Reworking a nanobody against a zinc finger CGNR domain-containing protein, one mutant at a time

The target here was a zinc finger CGNR domain-containing protein from Actinomycetes, and the sequence used may be only one domain of it. The binder was a nanobody, a single antibody domain that usually reaches its target through three variable loops, CDR1, CDR2 and CDR3. Every structure and every verdict on binding below was computed from predicted models; nothing was measured in a laboratory.

Target sequence: MFVGGHVALNLVNTVAWRLDPARREERLPDDDALRRWAEAAGFTVVADGGVTEVRELREVAHRVLEPLATGAEPGDVEPLRRLIVGALARAEVASVVPLEWRIPVHGTRDLRDALALETWRLLQFEDLTRLCRCADDGCGRLFLDRSRNGSRRWCSSADCGNRERARRHYQRARR

Starting nanobody: DVQLVESGGGLVQPGGSLRLSCAASESISRFYSMAWYRQGPGEQRELVAVIMGTRYITYADSVKGRFTISRDNAKNMVYLLMSNLRPEDTAVYYCNRKRQPPWGQGTQVTVSS

Predicted structure:
């Protein structure tokens, strides 16, 4: 589900209910899930694989992005720096004006590398004063608030509402 | 718990100026971002200004050029200097790091003739 407003945020949001250990859910449990997610996000995926590498990048990125979304000091950036530098070292130049990078599609690291560069683009080019964390106590999703007056509080009322309704039904059904 | 106390509001005529202050119970040097929000009657809290790190500042379009956010980490204070005030600036003003509870009680700014 794409509510972040940037693909790097949609990646970190593939862990549902990050702030609630009882409900926390891995939305990329295997390579098939990763392939479906990546295709929905607009990537061409030629081979299955890479979910472990993508989940590692996801958590490295989250440790930097989540503090920024709540106004805290950013986390340790060195692991993220290493992933971005590695991605650039393997990238090709797609254009000089403007400078654009292309990740060759060679194996399981290609998607991780592409998403590392998207994480860099988020940090470099987006207005991070608009980076927010969902107000729901358990959700933990991150998003860019592009509302005119900076008033958006939730990642999605429909998404949060659906989870709240399912949670209430689940609690009643278990009794 | 971080407690935030806003002050400096009041009644002012259109075109007037006010300086809002925000005192925090903990050192604000540990907060990467500090912001001012405002809430008019029956409205949601809206972002007014943000200072992020030492030098990245943004303003809502409606206040750009009239309001100035600043922070003084040594005095543990955040400020909002408001000039050329308009009736539509009437609201309760809050400081916060990024919509993170708890909120202070705010300070009322009323702009009327």
């Amino acid at each position: 589900m794409f509510v972040g407003g940037h693909v790097a945020l949609n990646l970190v949001n593939t862990v549902a209910w990050r702030l609630d250990p009882a409900r926390r859910e891995e939305r990329l449990p295997d390579d098939d899930a990763l392939r479906r997610w990546a295709e929905a996000a607009g990537f061409t995926v030629v081979a299955d694989g890479g979910v472990t590498e993508v989940r590692e990048l996801r958590e490295v990125a989250h440790r930097v992005l989540e503090p920024l979304a709540t106004g805290a000091e950013p986390g340790d950036v060195e692991p993220l720096r290493r992933l971005i530098v590695g991605a650039l070292a393997r990238a090709e130049v797609a254009s000089v004006v403007p400078l654009e990078w292309r990740i060759p599609v060679h194996g399981t690291r290609d998607l991780r590398d592409a998403l590392a560069l998207e994480t860099w683009r988020l940090l470099q080019f987006e207005d991070l004063t608009r980076l927010c964390r969902c107000a729901d106590d358990g959700c933990g999703r991150l998003f860019l608030d592009r509302s005119r007056n900076g008033s958006r509080r939730w990642c999605s009322s429909a998404d949060c509402g659906n989870r709240e309704r399912a949670r209430r039904h689940y609690q009643r059904a278990r009794r | 718990d971080v407690q935030l106390v806003e002050s400096g509001g009041g009644l002012v005529q259109p075109g007037g100026s006010l300086r809002l202050s925000c005192a925090a119970s903990e050192s604000i040097s540990r907060f990467y971002s500090m912001a001012w929000y405002r809430q008019g009657p029956g409205e949601q809290r809206e972002l007014v200004a943000v200072i992020m790190g030492t030098r990245y500042i943004t303003y809502a379009d409606s206040v750009k050029g009239r309001f100035t956010i600043s922070r003084d980490n040594a005095k543990n204070m955040v400020y909002l200097l408001m000039s050329n005030l308009r009736p539509e600036d009437t609201a309760v003003y809050y400081c916060n790091r990024k919509r993170q509870p708890p909120w202070g009680q705010g300070t009322q700014v009323t702009v009327s003739s």

Residues are numbered sequentially along each chain, not by an antibody scheme.

In the starting model, the nanobody sat across two helical stretches of the target and the loops beside them. From CDR1, Tyr32 lay against target residues Leu68, Glu73 and Pro74, and the backbones of Tyr32 and Ser33 both hydrogen-bonded with the backbone of target Gly71. From CDR2, Val50, Met52, Tyr56 and Thr58 gathered around target Thr129, with Met52 also touching Leu128. CDR3 supplied the polar reach: the side chains of Arg97, Lys98 and Arg99 hydrogen-bonded to target backbone at Thr70, at Leu68, Leu128 and Leu131, and at Gly150, respectively. Gln100 rested on Thr70. At the edge, framework residues Glu46 and Leu47 met target Asn149 and Gly150.

Each mutant below was compared with the parent sequence, meaning the best design up to that point. A mutant replaced the parent only if it was predicted to bind better.

The first mutant carried one swap in CDR3, Gln100Asn. The model's annotation was that it made the nanobody bind the target worse, so the parent stayed as it was. Gln100 had rested on target Thr70, and no reliable placement emerged for Asn100. Asparagine has the same amide group on a shorter side chain, so lost reach may explain the drop.

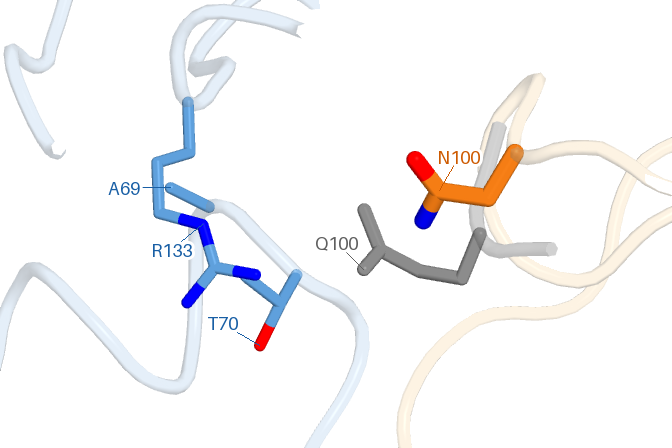
Gln100Asn, with the old side chain in gray, the new one in orange, and target residues Ala69, Thr70 and Arg133 in blue. Dashes in these pictures mark polar contacts in a single prediction; the text counts only contacts that most of the models share.

The next mutant tested Tyr32Phe in CDR1. Predicted binding to the target held steady, and the parent was kept. Phe32 still lay against target Leu68, Glu73 and Pro74, now touched Ala72 as well, and kept the backbone hydrogen bond with Gly71. The two side chains differ only by a hydroxyl, which apparently added little here.

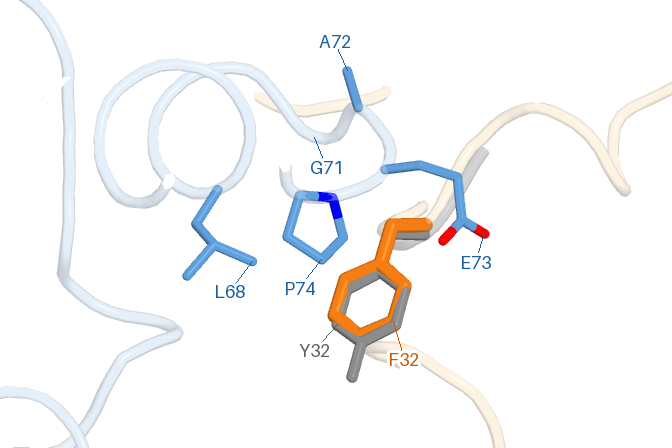
Tyr32Phe beside target residues Leu68, Gly71, Ala72, Glu73 and Pro74.

Then came a triple mutant: Phe31Leu and Tyr32Lys in CDR1, with Arg97Trp in CDR3. In silico, its affinity declined relative to the parent sequence, which was retained. Phe31 had made only marginal contact with target Gly71, while Tyr32 and Arg97 had both been well engaged, Arg97 through a hydrogen bond to the backbone of Thr70. None of the three new residues could be placed with confidence. Because the swaps came together, the loss can't be assigned to any one of them.

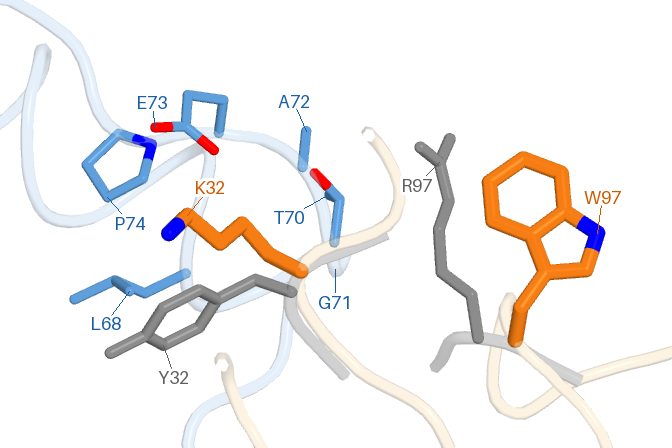
Tyr32Lys and Arg97Trp near target residues Leu68, Thr70, Gly71, Ala72, Glu73 and Pro74.

Another triple mutant combined Tyr56His in CDR2 with Lys98Tyr and Arg99Tyr in CDR3. Set against the parent sequence, its predicted binding was judged worse, and the parent stood. Tyr56 had rested on target Thr129. Lys98 had hydrogen-bonded to the backbone of Leu68, Leu128 and Leu131, and Arg99 to that of Gly150. The new side chains had no dependable position. Two positive charges were lost at once, a plausible cause, though the combination leaves each swap's share unknown.

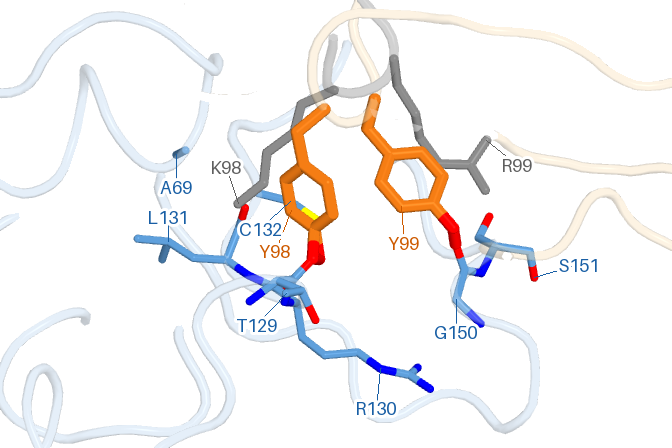
Lys98Tyr and Arg99Tyr near target residues Ala69, Thr129, Arg130, Leu131, Cys132, Gly150 and Ser151.

Ser33Thr was a single swap in CDR1. By the model's annotation, it made the nanobody bind the target worse, and the parent was unchanged. Ser33 had met target Gly71 through a hydrogen bond between the two backbones, and the model could not settle where Thr33 would go. Threonine is the bulkier residue, so crowding is a reasonable guess.

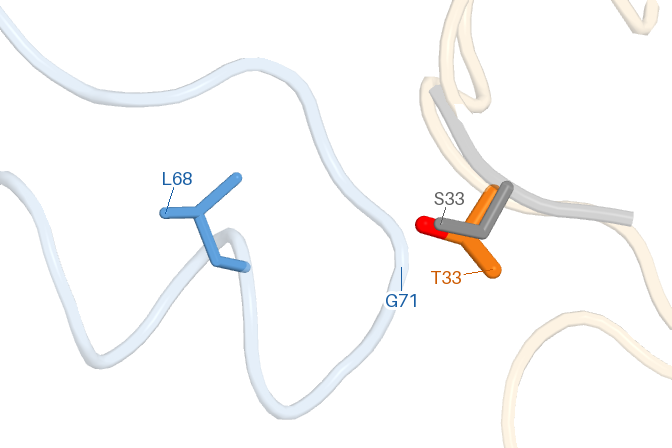
Ser33Thr beside target residues Leu68 and Gly71.

The same position was then given a different residue, Ser33Gly. Predicted binding to the target rose, and this mutant became the new parent sequence. Gly33 kept the backbone hydrogen bond with target Gly71. Elsewhere, Met52 now reached Leu68 and the Gln100 side chain hydrogen-bonded to Arg133, while Lys98 gave up its contact with Thr129. Glycine has no side chain beyond a hydrogen, so the gain may reflect relief of crowding.

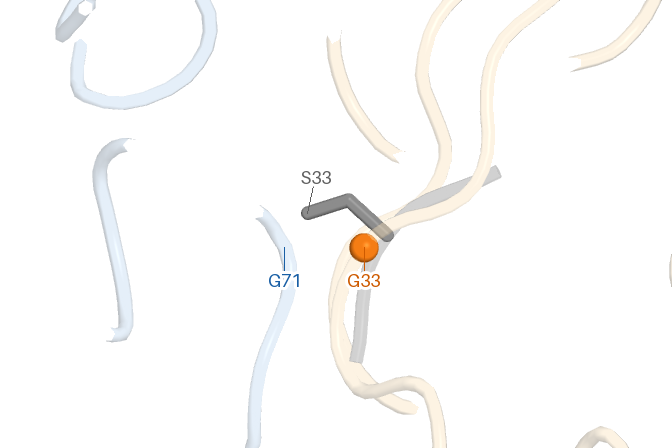
Ser33Gly beside target residue Gly71.

With Gly33 in place, the next swap was Lys98Gln in CDR3. In silico, the mutant's affinity fell far below that of the parent sequence, which was kept. Lys98 had hydrogen-bonded to the backbone of target Leu68, Leu128 and Leu131 while lying against Ala69, Thr70 and Gly71. Gln98 had no trustworthy pose. Glutamine is polar but shorter and uncharged, which suggests that polarity alone was not enough.

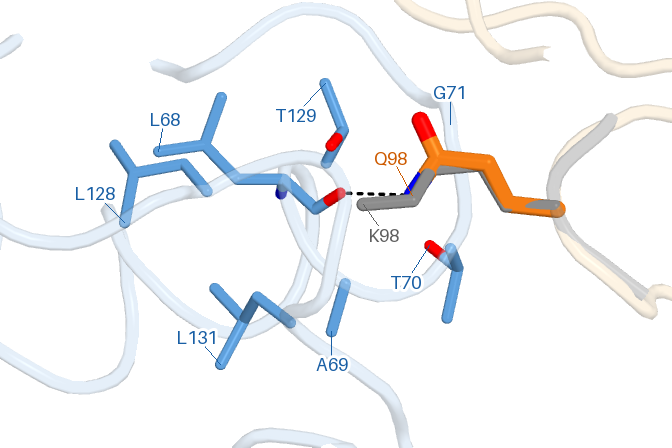
Lys98Gln near target residues Leu68, Ala69, Thr70, Gly71, Leu128, Thr129 and Leu131.

Val50Phe followed, in CDR2. Compared with the parent sequence, its predicted binding was judged far worse, and the parent remained. Val50 had made a modest contact with target Thr129, and Phe50 could not be positioned reliably. Phenylalanine is also hydrophobic, so the likelier problem is its larger size.

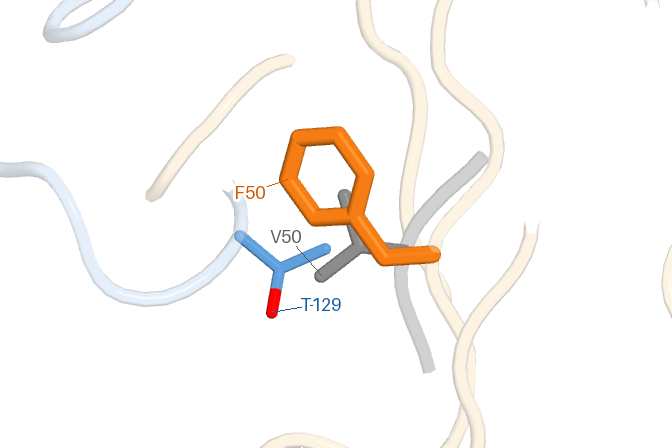
Val50Phe beside target residue Thr129.

Tyr32Ser returned to CDR1. According to the model's annotation, it made the nanobody bind the target better, and it was carried forward as the new parent sequence. Tyr32 had spread over target Leu68, Glu73 and Pro74. Ser32 kept only the contact with Pro74, but its backbone bonded with the backbones of Gly71 and Ala72, and its side chain with the backbone of Ala72. Arg30 now touched Glu73, whereas Glu46 and Leu47 lost their contacts with Asn149. The gain therefore came despite lost contacts, perhaps because a small polar residue suits this loop better than a large ring.

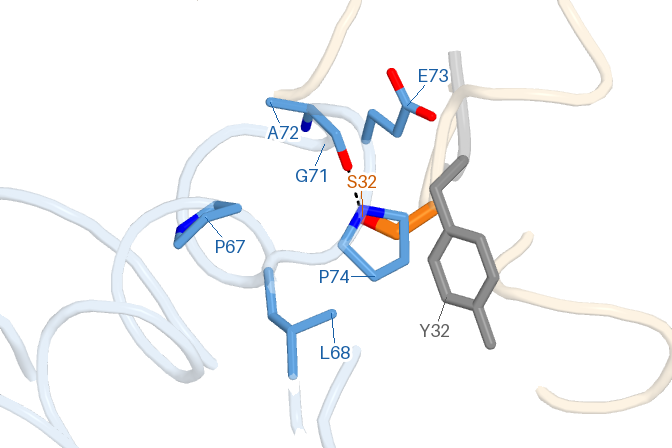
Tyr32Ser near target residues Pro67, Leu68, Gly71, Ala72, Glu73 and Pro74.

A further triple mutant joined Arg30Phe in CDR1 to Arg97Leu and Gln100His in CDR3. Predicted binding to the target dropped sharply, leaving the parent in place. Arg30 had touched target Glu73. Arg97 had hydrogen-bonded to the backbone of Thr70 and lain against Thr70, Gly71 and Ala72, while Gln100 had met Thr70 and bonded to Arg133. No firm placement was found for any replacement. Two positive charges disappeared, which may have contributed, but the three effects can't be separated.

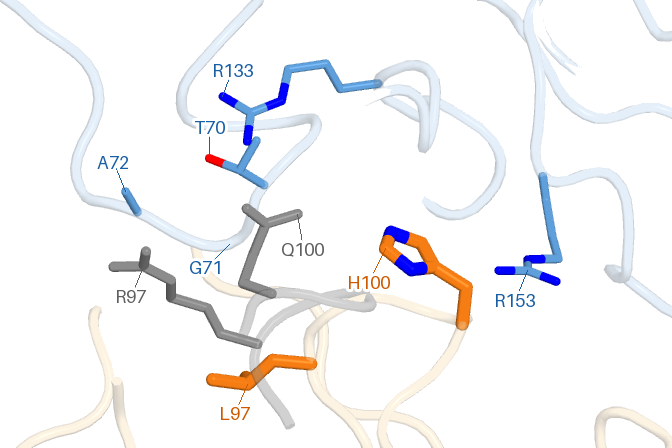
Arg97Leu and Gln100His near target residues Thr70, Gly71, Ala72, Arg133 and Arg153.

Arg30Lys tested that CDR1 position alone. In silico, the mutant's affinity was on par with the parent sequence, so the parent was kept. Arg30 had lain against target Glu73, and Lys30 did the same. Both side chains are long and positively charged, which fits an acidic neighbor and probably explains why they were interchangeable.

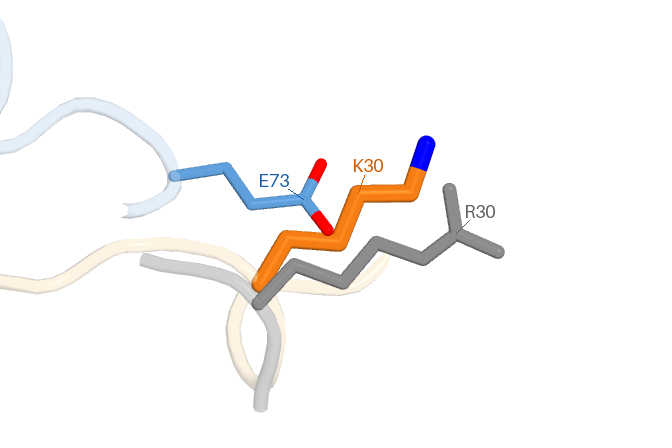
Arg30Lys beside target residue Glu73.

Ser32Glu put an acidic residue in CDR1. Relative to the parent sequence, its predicted binding was judged far worse, and the parent stayed. Glu32 gained contact with target Leu68 and kept the backbone bond with Gly71, but the bonds to Ala72 and the contact with Pro74 were gone. The Arg30 backbone picked up a bond with the Glu73 backbone, while Met52 lost Leu68 and Leu128. A negative charge close to target Glu73 is a likely source of repulsion.

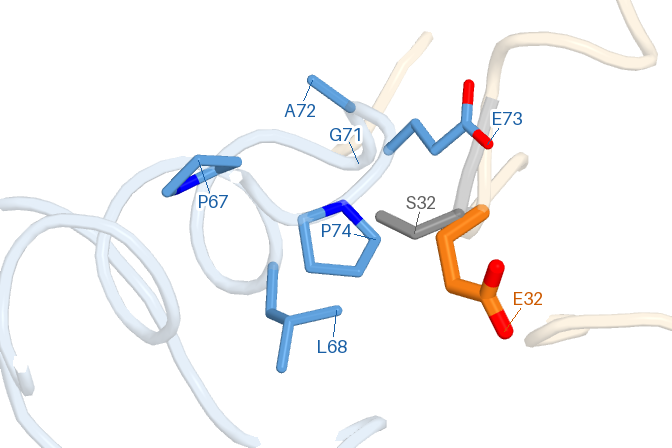
Ser32Glu near target residues Pro67, Leu68, Gly71, Ala72, Glu73 and Pro74.

Lys98Trp was another swap at the central CDR3 lysine. The model annotated it as making the nanobody bind the target far worse, and the parent was retained. Lys98 still held its hydrogen bonds to the backbone of target Leu68, Leu128 and Leu131, and Trp98 had no credible pose of its own. Tryptophan offers size and aromaticity but no positive charge, and that missing charge may be what mattered.

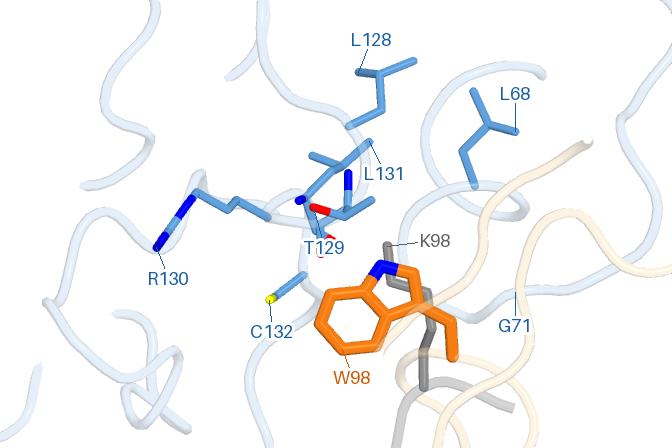
Lys98Trp, with the mutant laid onto the earlier design's pose, near target residues Leu68, Gly71, Leu128, Thr129, Arg130, Leu131 and Cys132.

Met34Ile changed a CDR1 residue. Predicted binding to the target held level, and the parent was kept. Neither Met34 nor Ile34 made a steady contact with the target. The Arg30 backbone gained a bond with the Glu73 backbone, without any predicted benefit. Exchanging one hydrophobic residue for another away from the interface would be expected to matter little.

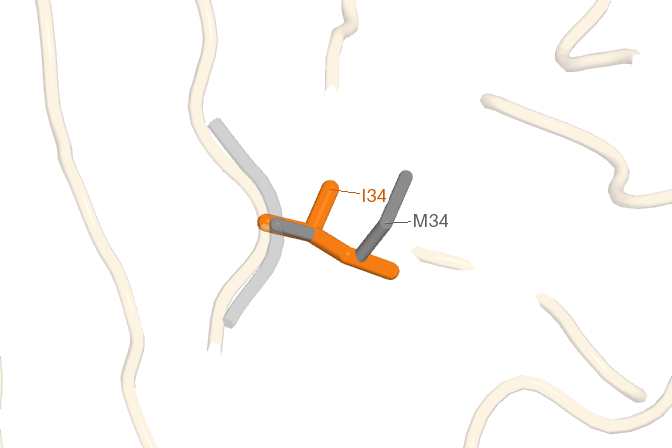
Met34Ile, with no target residue close enough to be drawn.

Met52Trp came next, in CDR2. In silico, the mutant's affinity declined steeply relative to the parent sequence, which remained in place. Met52 had touched target Leu68, Leu128 and Thr129, and Trp52 could not be placed convincingly. Both residues can make hydrophobic contacts, so the bulk of tryptophan is the more probable difficulty.

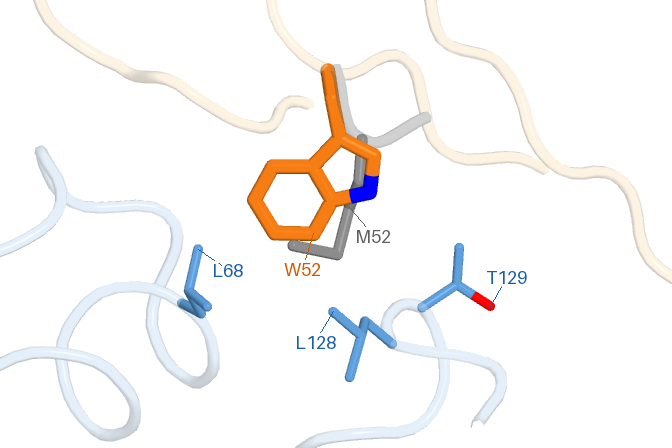
Met52Trp near target residues Leu68, Leu128 and Thr129.

Ser32Asp brought the shorter acidic residue to CDR1. Against the parent sequence, its predicted binding was judged far worse, and the parent was kept. Asp32 retained only the backbone bond with target Gly71, losing the bonds to Ala72 and the contact with Pro74. Arg30 also let go of Glu73, and Met52 of Leu68. As with glutamate, negative charge near Glu73 is the simplest explanation.

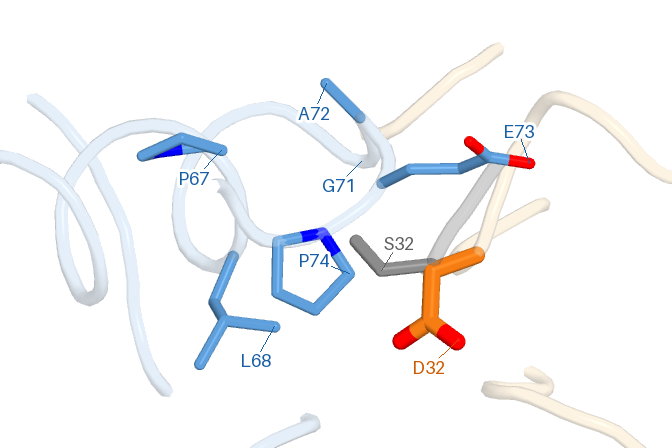
Ser32Asp near target residues Pro67, Leu68, Gly71, Ala72, Glu73 and Pro74.

The last mutant made three swaps in CDR2: Thr54Glu, Tyr56Asn and Thr58Arg. The model's annotation was that together they made the nanobody bind the target better, and the mutant became the parent sequence. Position 54 had no steady target contact before or after, and position 56 stayed marginal, with Asn56 just reaching Asp127, Leu128 and Thr129. Thr58 had bonded to Asp127 and Thr129. Arg58 bonded to both the side chain and backbone of Thr129 and touched Arg130, although two like charges then sat close together. Ser32 also gained a bond to the backbone of Pro67. Arginine's longer side chain may have helped, but the three swaps were never tested apart.

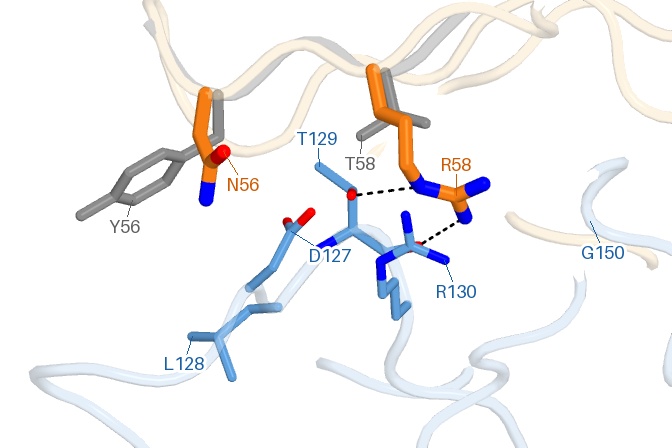
Thr58Arg and Tyr56Asn near target residues Asp127, Leu128, Thr129, Arg130 and Gly150.

That parent sequence was the overall best, and it was predicted to bind far better than the starting nanobody. It differed by Tyr32Ser, Ser33Gly, Thr54Glu, Tyr56Asn and Thr58Arg.

Final nanobody: DVQLVESGGGLVQPGGSLRLSCAASESISRFSGMAWYRQGPGEQRELVAVIMGERNIRYADSVKGRFTISRDNAKNMVYLLMSNLRPEDTAVYYCNRKRQPPWGQGTQVTVSS

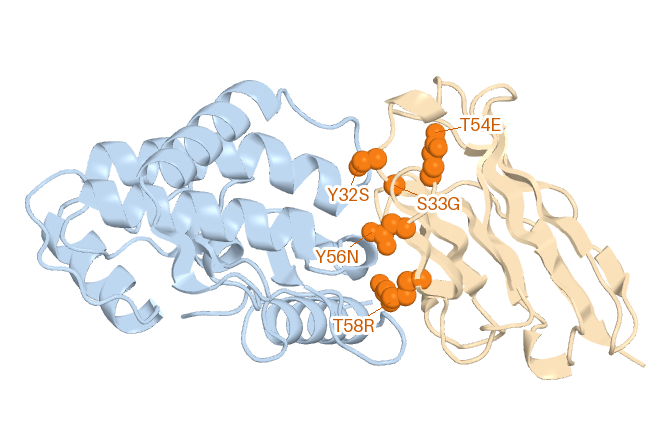
The whole final complex, with the target in pale blue, the nanobody in pale orange, and the side chains that differ from the start as orange spheres.

What, then, does this target seem to want from a binder? The predictions favor a lysine at position 98 above all. It bridges the target's two helical stretches through backbone bonds near Leu68 and Leu128, and neither glutamine nor tryptophan could stand in for it. Tyrosine also appeared there in a losing mutant, but alongside other swaps.

Where CDR1 meets the target's Gly71 to Pro74 loop, the predictions favor small residues: glycine at 33, where threonine was worse, and serine at 32, where tyrosine and phenylalanine were equivalent to each other but serine surpassed tyrosine. Acidic residues at 32 are best avoided near Glu73. At position 30, either arginine or lysine appears to serve.

In CDR2, valine at 50 and methionine at 52 suit the surface around Thr129, and large aromatic replacements are predicted to be costly. Arginine at 58 looks promising, but its benefit can't be separated from the swaps at 54 and 56. In CDR3, glutamine at 100 is favored over the shorter asparagine. Arginines at 97 and 99 make sensible contacts and are worth keeping, though they were replaced only in combination, so their individual importance remains open.